# An antibody interface with a DUF370 protein, change by change

The target is a DUF370 domain-containing protein from Eubacteriales, possibly just one domain of it.

Target sequence: MYVHIGGEVTVPADTISVLIDLESVLPSQKSVTQFINSEDERNRLEYITEEIPRTVVIATDRTYMSPLSIGVLRKRIEKGLYIP

The binder is an antibody Fv.

Starting design: VH: QVQLVQSGAEVKKPGASVKVSCKASGYMFLNWGMSWVRQAPGQGIEWMGWIDPAYGTTNYAQKVQGRVTMTTDRSTSTAYMDLRSLRSDDTAVYYCARLSPVLGEDAYFQNSFKVWGQGTTVTVSS VL: DVVMTQSPLSLPVTLGQPASISCRSSQSLDTEDGETFLNWFQQRPGQSPRRLIYKASNRSSGVPDRFSGSGSGTDFTLKISRVEAEDVGFYYCMQATHLPYTFGGGTKVEIK

The predicted pose of the binder on its target:
């Protein structure tokens, strides 16, 4: 089963472990920034588009910066494979 | 793959200006910051400043403040460093280097310089 | 400005033997968040710098495991466990905890 997570990117649903809602992160919370920098250092970070990211999608060997809201992504994961 | 390709060597006279380009490829140009450094012949490396390509925000080292302007052109994924009122001690190899991802925070202070351009030799002589 | 002092300035080494380069900062590089923004770079003759180590002890992707970094506060060390011929060149530490970012003066590694 595959999930469309924005742009031209689809991933196997069972490889997604965590979603982070970038729209609800408080400015005082540095842990998300530190995590994103760590994924970049490991060459695991991928921006899907140049749009402002709304959700971080943590998968097995990649972390994606998705322009889709966490609500949209949750719904797609719950319903399984998405074909655009 | 991530690449930074810089413009060719320049020879200038004192008082002139130089504009060095750094063309990026293999990543989303607006999502990572860009820094400029220089290395004089037989010398160490000196930081010149950085630019946030998404917002155009810059931070310049005090030694070059007032003489440097850093800009970007998103349509060509190219960063520029313009150094004015050149002096002989501006003779150096100039490098661009990619910084950490842009998240609207102070991330630029914290890491990176993991991808470098090939360098641009600028010679200032009378 | 934070002054970064490297020693030695010149380091002749024998192939297959260990090498060690020291870097000292004039101010602590530790942040309140527990990070230490000290980088190590290798610059081979005629090339641009290549990052070896970030945050004092983390090896960059694609860097051989014979390179390791250690230290905190003001004292830092880069080690090469077994020097190879391709390790010849200049090595620089750089701090990114404080603006302006500052580099050490460099250490030339060469084979005896």
């Amino acid at each position: 089963m595959y999930v469309h997570i924005g742009g031209e990117v689809t991933v196997p649903a069972d490889t997604i472990s965590v979603l982070i809602d970038l729209e609800s992160v408080l400015p005082s919370q540095k842990s998300v920034t530190q995590f994103i920098n760590s994924e970049d250092e490991r060459n695991r970070l991928e921006y899907i588009t140049e749009e402002i990211p709304r959700t971080v999608v943590i998968a097995t060997d990649r972390t994606y910066m998705s322009p889709l809201s966490i609500g949209v992504l949750r719904k797609r994961i719950e319903k399984g494979l998405y074909i655009p | 793959q991530v690449q930074l390709v810089q413009s060719g060597a320049e020879v200038k006279k004192p008082g002139a200006s130089v504009k060095v380009s750094c063309k990026a490829s293999g990543y989303m140009f607006l999502n990572w910051g860009m820094s400029w450094v220089r290395q004089a012949p037989g010398q160490g490396i000196e930081w010149m400043g950085w630019i946030d390509p998404a917002y155009g925000t810059t931070n310049y080292a005090q030694k070059v403040q007032g003489r440097v302007t850093m800009t970007t052109d998103r349509s060509t994924s190219t960063a520029y460093m313009d150094l004015r009122s050149l002096r002989s001690d501006d003779t150096a190899v100039y490098y661009c280097a990619r910084l950490s991802p842009v998240l609207g925070e102070d991330a630029y202070f914290q890491n990176s310089f993991k991808v470098w351009g090939q360098g641009t030799t600028v010679t200032v002589s009378s | 400005d934070v002054v970064m002092t490297q020693s030695p300035l010149s380091l002749p080494v024998t192939l297959g033997q260990p090498a060690s380069i020291s870097c000292r900062s004039s101010q602590s590089l530790d942040t309140e968040d527990g990070e230490t923004f000290l980088n190590w770079f290798q610059q081979r003759p005629g090339q641009s710098p290549r990052r070896l180590i970030y945050k004092a002890s983390n090896r960059s992707s694609g860097v051989p495991d014979r390179f390791s970094g250690s230290g905190s506060g003001t004292d830092f060390t880069l080690k090469i466990s077994r020097v190879e011929a391709e390790d010849v060149g200049f090595y620089y530490c750089m701090q990114a905890t404080h603006l302006p970012y500052t580099f050490g003066g460099g250490t030339k590694v060469e084979i005896k």

The site runs from a helix bearing Ile36, Asp40 and Glu41, through a strand with Leu45 and Tyr47, to a loop containing Glu50. Binder residues carry H: for the heavy chain or L: for the light, and target residues have no prefix. Numbering is sequential along each chain, not by an antibody scheme.

Every structure and binding effect here is computed, not measured. Each trial builds on the current lead, initially the starting design.

## CDR-H1 and the contacts around Asp40

Trial 1. H:Met28 lies against Tyr47, Thr49 and Glu50. Is predicted binding preserved, improved or reduced following H:M28S?

Result: Preserved, and the lead stands. The binder shifts, and serine touches Tyr47 and hydrogen-bonds to the Glu51 backbone. H:Gly26, H:Tyr27 and H:Leu30 gain contacts while H:Asn31 and H:Pro101 lose some, so the exchange may simply balance.

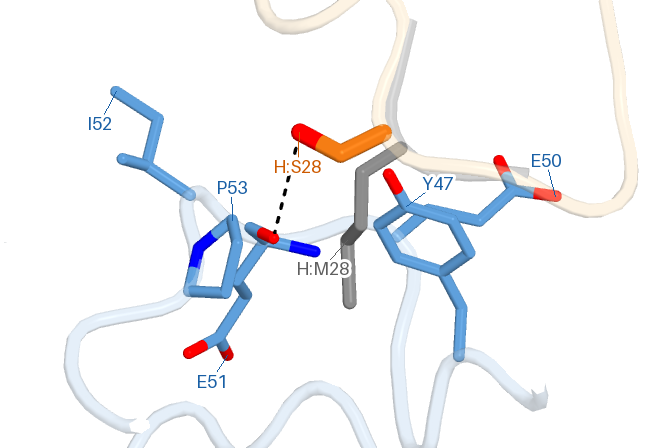
H:M28S near Tyr47, Glu50 and Glu51, with the old binder laid onto the new pose (old side chain gray, new orange, target blue). Only one of the repeated predictions is pictured each time, with dashes for its possible hydrogen bonds; the text goes by what most predictions agree on, which may be fewer bonds.

Trial 2. H:Arg98, in CDR-H3, forms a salt bridge with Asp40. Might H:R98W be expected to bind more poorly?

Result: Yes, poorer binding is expected, and no reliable pose emerges. Tryptophan is bulky and uncharged, so losing the partner for Asp40's negative charge is a likely cause.

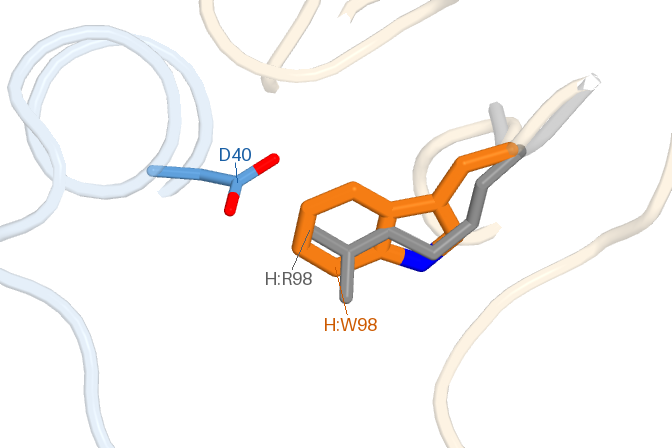
H:R98W beside Asp40, overlaid on the earlier pose.

Trial 3. H:Met28 meets Tyr47, Thr49 and Glu50; H:Pro101 nestles against Ile36, Asp40, Leu45 and Tyr47; H:Leu103 touches Thr33 and Ile36. Does H:M28V + H:P101I + H:L103Y tend to improve or spoil predicted binding?

Result: It tends to spoil it, leaving the binder's placement uncertain. Replacing the rigid proline may reshape CDR-H3, or tyrosine may crowd the helix, but the changes cannot be judged separately.

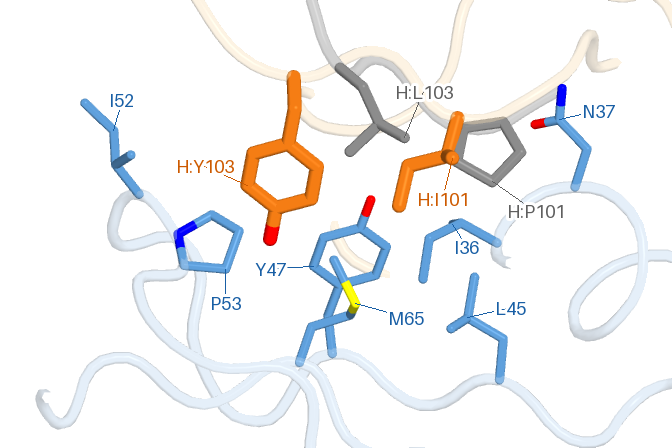
H:P101I and H:L103Y near Ile36, Leu45 and Tyr47, overlaid on the earlier pose.

Trial 4. H:Phe29 grazes Glu50, H:Trp32 hydrogen-bonds to Asp40 and rests against it and Tyr47, and H:Glu105 has no lasting contact. What happens to predicted binding following H:F29R + H:W32E + H:E105D?

Result: It is reduced, with no dependable pose. Trading an aromatic ring for a negative charge beside Asp40 is a plausible cause, though the other changes may contribute.

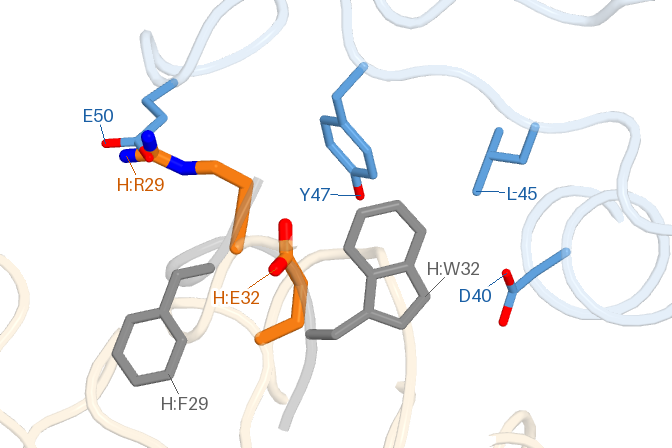
H:F29R and H:W32E near Asp40, Tyr47 and Glu50, overlaid on the earlier pose.

## The margins of the heavy-chain loops

Trial 5. H:Gln110, in CDR-H3, only brushes Asn37. Might H:Q110T be expected to weaken binding?

Result: No; binding should be similar, and the lead stands. The shorter threonine makes no lasting contact, suggesting that the glutamine contributes little.

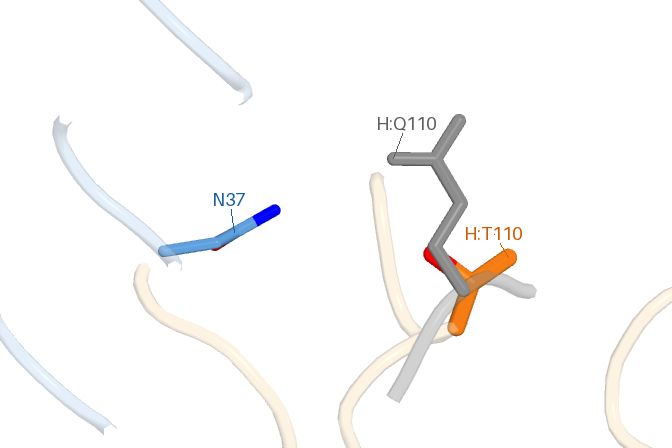
H:Q110T near Asn37.

Trial 6. H:Met34, in CDR-H1, has no regular contact with the target. Does H:M34I help or harm predicted binding?

Result: It seems to do neither and is not kept. Isoleucine also stays clear of the target, and one hydrophobic side chain presumably stands in for the other.

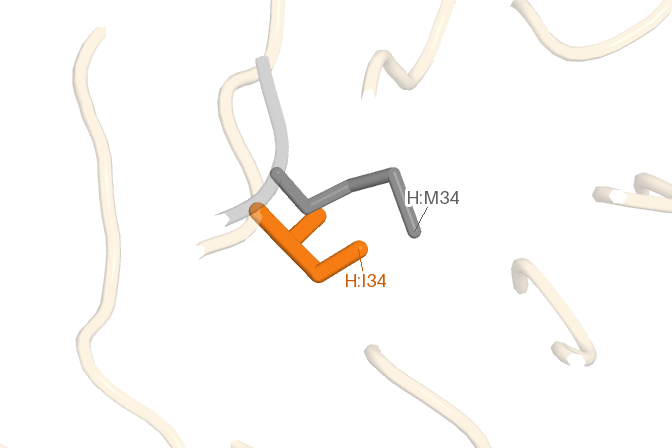
H:M34I, with no target residue close enough to draw.

Trial 7. H:Leu30 leans on Glu50. Is modelled binding preserved, improved or reduced following H:L30H?

Result: Preserved, with no change of lead. Histidine hardly reaches Glu50, and H:Met28 loses its own contact there, so this packing appears to matter little.

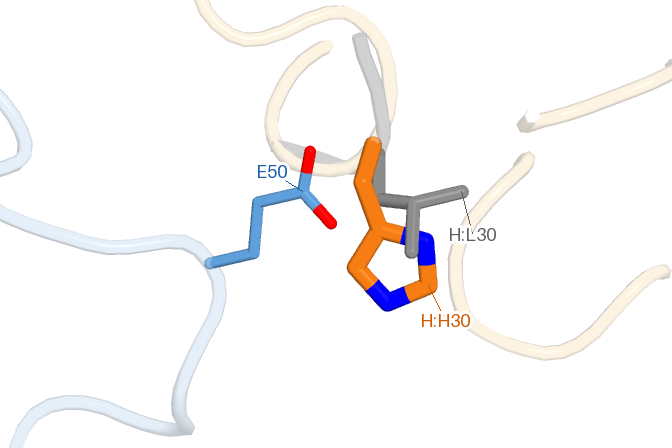
H:L30H beside Glu50.

Trial 8. H:Asn111, in CDR-H3, makes no consistent target contact. Might H:N111D be expected to bind more poorly?

Result: Yes, poorer binding is expected, and the pose becomes uncertain. No direct contact explains this, but aspartate brings a negative charge near Asp40 and Glu41, which may repel it.

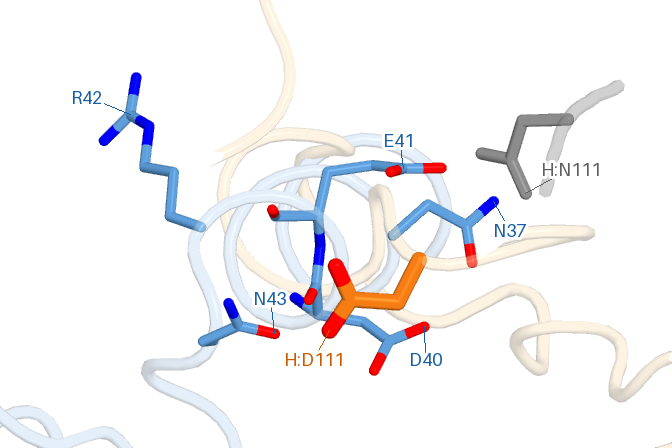
H:N111D near Asn37, Asp40 and Glu41, overlaid on the earlier pose.

## Around the target's helix and strand

Trial 9. H:Trp32 engages Asp40 and Tyr47, H:Glu105 has no stable contact, and the framework residue L:Tyr54 rests on Glu41. Does H:W32H + H:E105S + L:Y54K tend to improve or spoil predicted binding?

Result: It tends to spoil it, and no convincing pose is found. Lysine might seem a natural partner for Glu41, but shrinking one aromatic side chain and removing another could cost too much packing. No single change can be blamed.

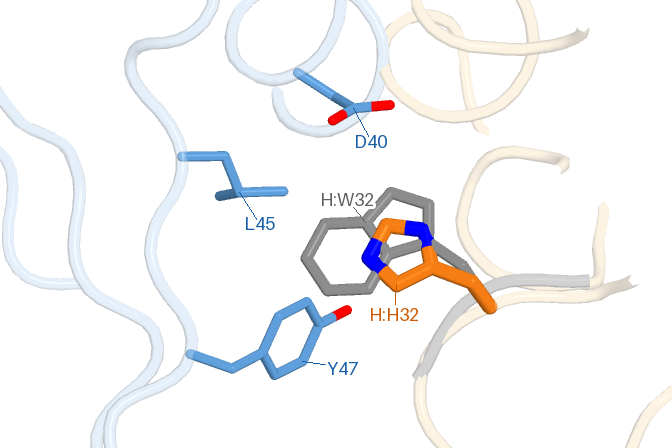
H:W32H near Asp40, Leu45 and Tyr47, overlaid on the earlier pose.

Trial 10. H:Ser100, in CDR-H3, lightly touches Asn37 and Asp40. How does predicted binding fare following H:S100G?

Result: It is preserved, and the lead stands. Glycine remains just within reach of both, while H:Pro101 and H:Gln110 settle against Asn37. The serine hydroxyl seems dispensable.

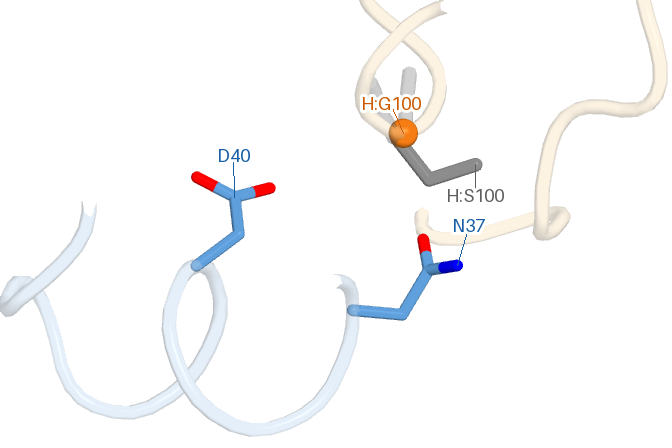
H:S100G near Asn37 and Asp40.

Trial 11. H:Asn31 sits against Tyr47, H:Asn111 has no regular contact, and H:Ser112 skims Glu41. Might H:N31D + H:N111S + H:S112L be expected to bind more poorly?

Result: Yes, poorer binding is expected, without a trustworthy pose. Added negative charge near Glu50 or leucine's bulk near Glu41 could be responsible. Position H:111 may also need asparagine itself, since this is another setback involving its replacement.

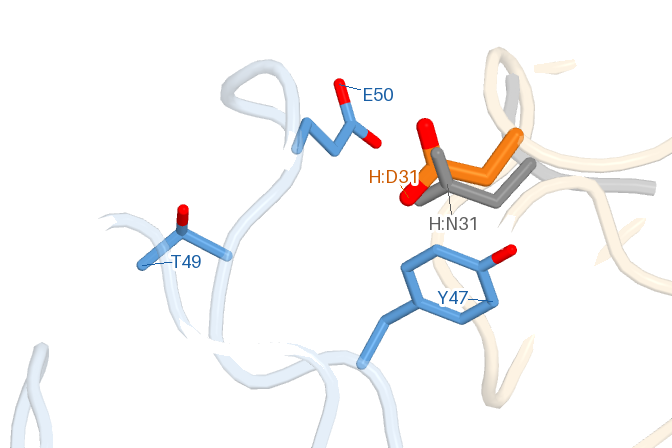
H:N31D near Tyr47, Thr49 and Glu50, overlaid on the earlier pose.

## The heavy chain from the Glu50 loop to the helix

Trial 12. H:Met28 contacts Tyr47, Thr49 and Glu50, H:Ala54 in CDR-H2 has no lasting contact, and H:Ser100 grazes Asn37 and Asp40. Does H:M28S + H:A54R + H:S100G tend to improve or spoil predicted binding?

Result: It improves it greatly, and all three changes enter the current lead. H:Arg54 hydrogen-bonds to the Glu50 backbone and lies against Ile52, while H:Ser28 hydrogen-bonds to Glu50. The H:Leu30 backbone also bonds to Glu50, H:Asn31 bonds to the Thr49 backbone, and H:Gln110 meets Asn37. H:Gly100 still makes only glancing contact.

The serine and glycine changes are each neutral alone, which points toward the long, positive arginine reaching this acidic loop. It is not tried alone, however, and the gain may need the combination.

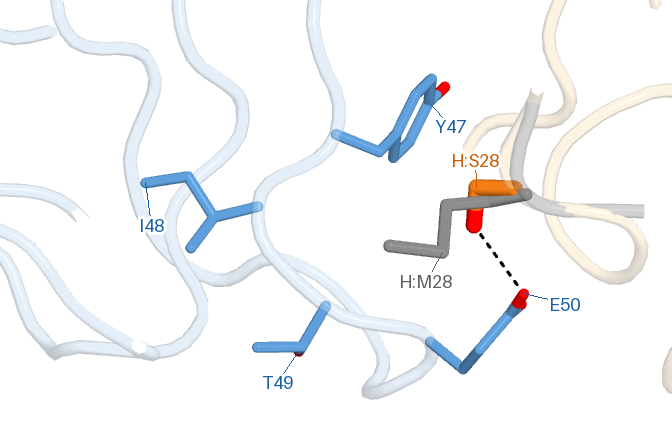
H:M28S near Tyr47, Thr49 and Glu50.

Trial 13. In the current lead, H:Trp32 hydrogen-bonds to Asp40 and presses against Asp40, Leu45 and Tyr47. Is predicted binding preserved, improved or reduced following H:W32Y?

Result: Improved, and tyrosine is carried forward. It keeps the hydrogen bond and the packing with Asp40 and Tyr47, but leaves Leu45. H:Ser28 now touches Tyr47 and H:Asn111 touches Glu41, while H:Val102 loses a backbone bond to Tyr47 and H:Gln110 leaves Asn37. These trades do not clearly explain the gain; perhaps a hydroxyl-tipped ring fits better between helix and strand.

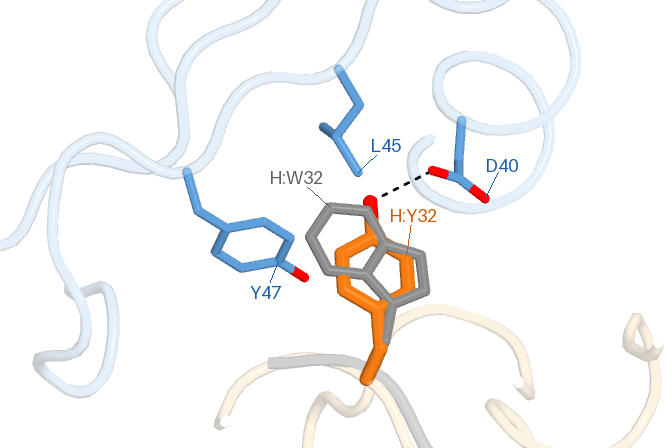
H:W32Y near Asp40, Leu45 and Tyr47.

Trial 14. H:Gln110 now has no consistent target contact. Might H:Q110T be expected to weaken binding in this setting?

Result: No; binding should be similar, and glutamine stays. Threonine makes no lasting contact either. H:Pro101 gains a contact with Asn37 and H:Asn31 loses its bond to Thr49, apparently with little net effect.

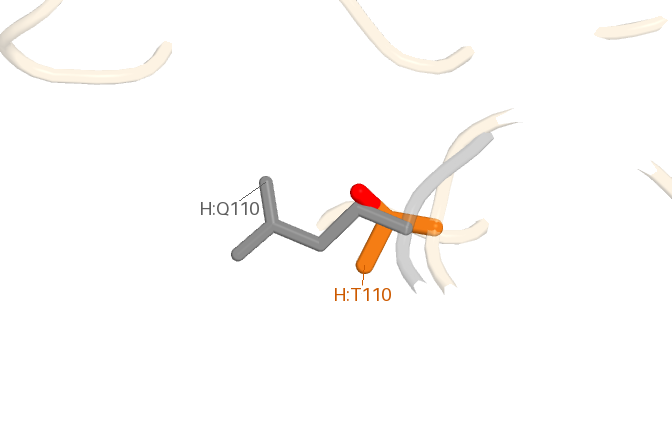
H:Q110T, with no target residue near enough to show.

Trial 15. H:Tyr32 engages Asp40 and Tyr47, H:Pro101 sits against Ile36, Asp40, Leu45 and Tyr47, and L:Tyr54 meets Glu41. Does H:Y32T + H:P101I + L:Y54R tend to improve or spoil predicted binding?

Result: It spoils it severely, and no reliable pose remains. Both aromatic rings and the proline go at once, probably dismantling the central packing. Each position has featured in an earlier setback, but always alongside other changes.

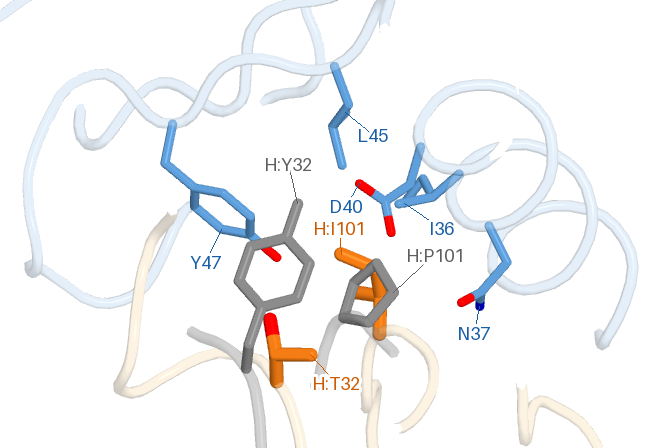
H:P101I and H:Y32T near Ile36, Asp40, Leu45 and Tyr47, overlaid on the earlier pose.

## CDR-L1 and CDR-H2

Trial 16. L:Asp33, in CDR-L1, lies against Lys30. What becomes of predicted binding following L:D33T?

Result: It is preserved, and aspartate stays. Threonine instead touches Gln34 and hydrogen-bonds to it, so one peripheral polar contact seems to substitute for another.

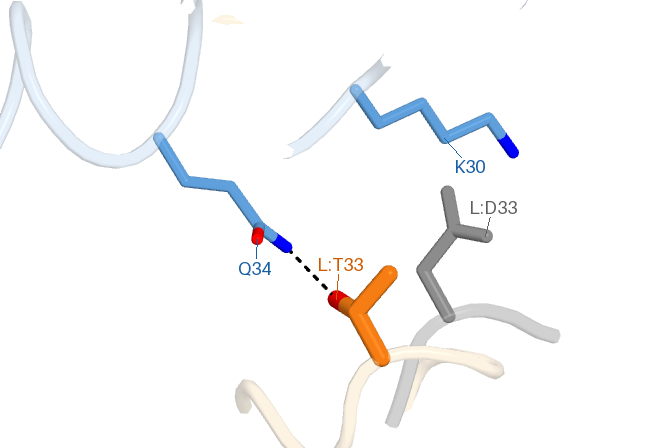
L:D33T near Lys30 and Gln34.

Trial 17. H:Arg54 hydrogen-bonds to the Glu50 backbone and rests on Ile52. Might H:R54H be expected to bind more poorly?

Result: Yes, poorer binding is expected, so arginine stays. Histidine still meets Ile52, now joined by H:Tyr55, but the bond to Glu50 disappears, as does H:Asn31's bond to Thr49. Being shorter and mostly uncharged, histidine probably cannot hold this loop as arginine does.

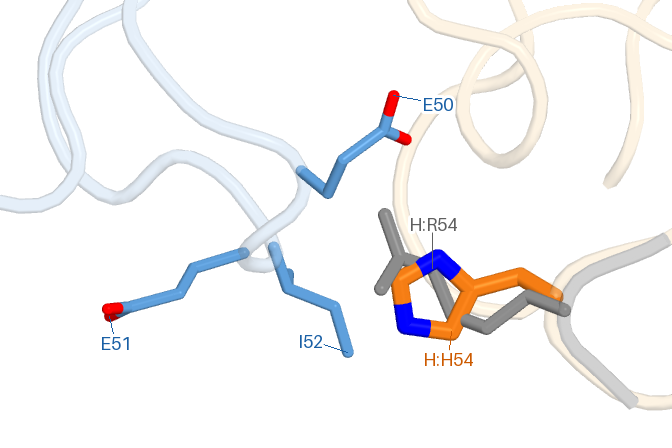
H:R54H near Glu50, Glu51 and Ile52.

## The interface as a whole

The best design comes from trial 13 and carries H:M28S + H:W32Y + H:A54R + H:S100G. It is predicted to bind far better than the start, with moderate confidence in the modelled interface.

Final design: VH: QVQLVQSGAEVKKPGASVKVSCKASGYSFLNYGMSWVRQAPGQGIEWMGWIDPRYGTTNYAQKVQGRVTMTTDRSTSTAYMDLRSLRSDDTAVYYCARLGPVLGEDAYFQNSFKVWGQGTTVTVSS VL: DVVMTQSPLSLPVTLGQPASISCRSSQSLDTEDGETFLNWFQQRPGQSPRRLIYKASNRSSGVPDRFSGSGSGTDFTLKISRVEAEDVGFYYCMQATHLPYTFGGGTKVEIK

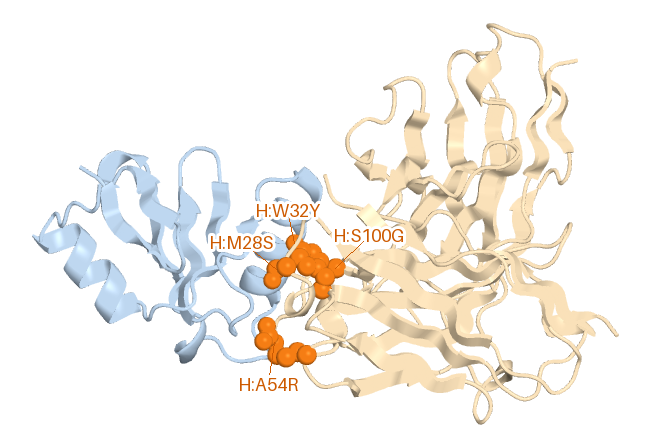
The whole final complex, with the target pale blue, the binder pale orange and the changed side chains as orange spheres.

The predictions favor positive charge and hydrogen-bond donors facing this target's acidic residues. H:Arg98 pairs with Asp40 and L:Arg51 with Glu41, while H:Lys114 bonds to the Asp40 backbone and Asn43. The Glu50 loop suits a long donor at H:54, with arginine preferred to histidine, supported by hydrogen bonds from H:Ser28, H:Asn31 and the CDR-H1 backbone.

At the center, they favor a hydrogen-bonding aromatic at H:32, tyrosine over tryptophan. H:Pro101 and H:Leu103 supply nonpolar packing around Ile36, and L:Tyr54 covers Glu41; these seem worth keeping, though they are replaced only in combinations. H:30, H:34, H:100, H:110 and L:33 tolerate the substitutions tried.

The predictions argue against removing Asp40's arginine partner, putting a small or acidic side chain at H:32, and adding negative charge near Asp40 and Glu41, even at a position such as H:111 that initially makes no steady contact.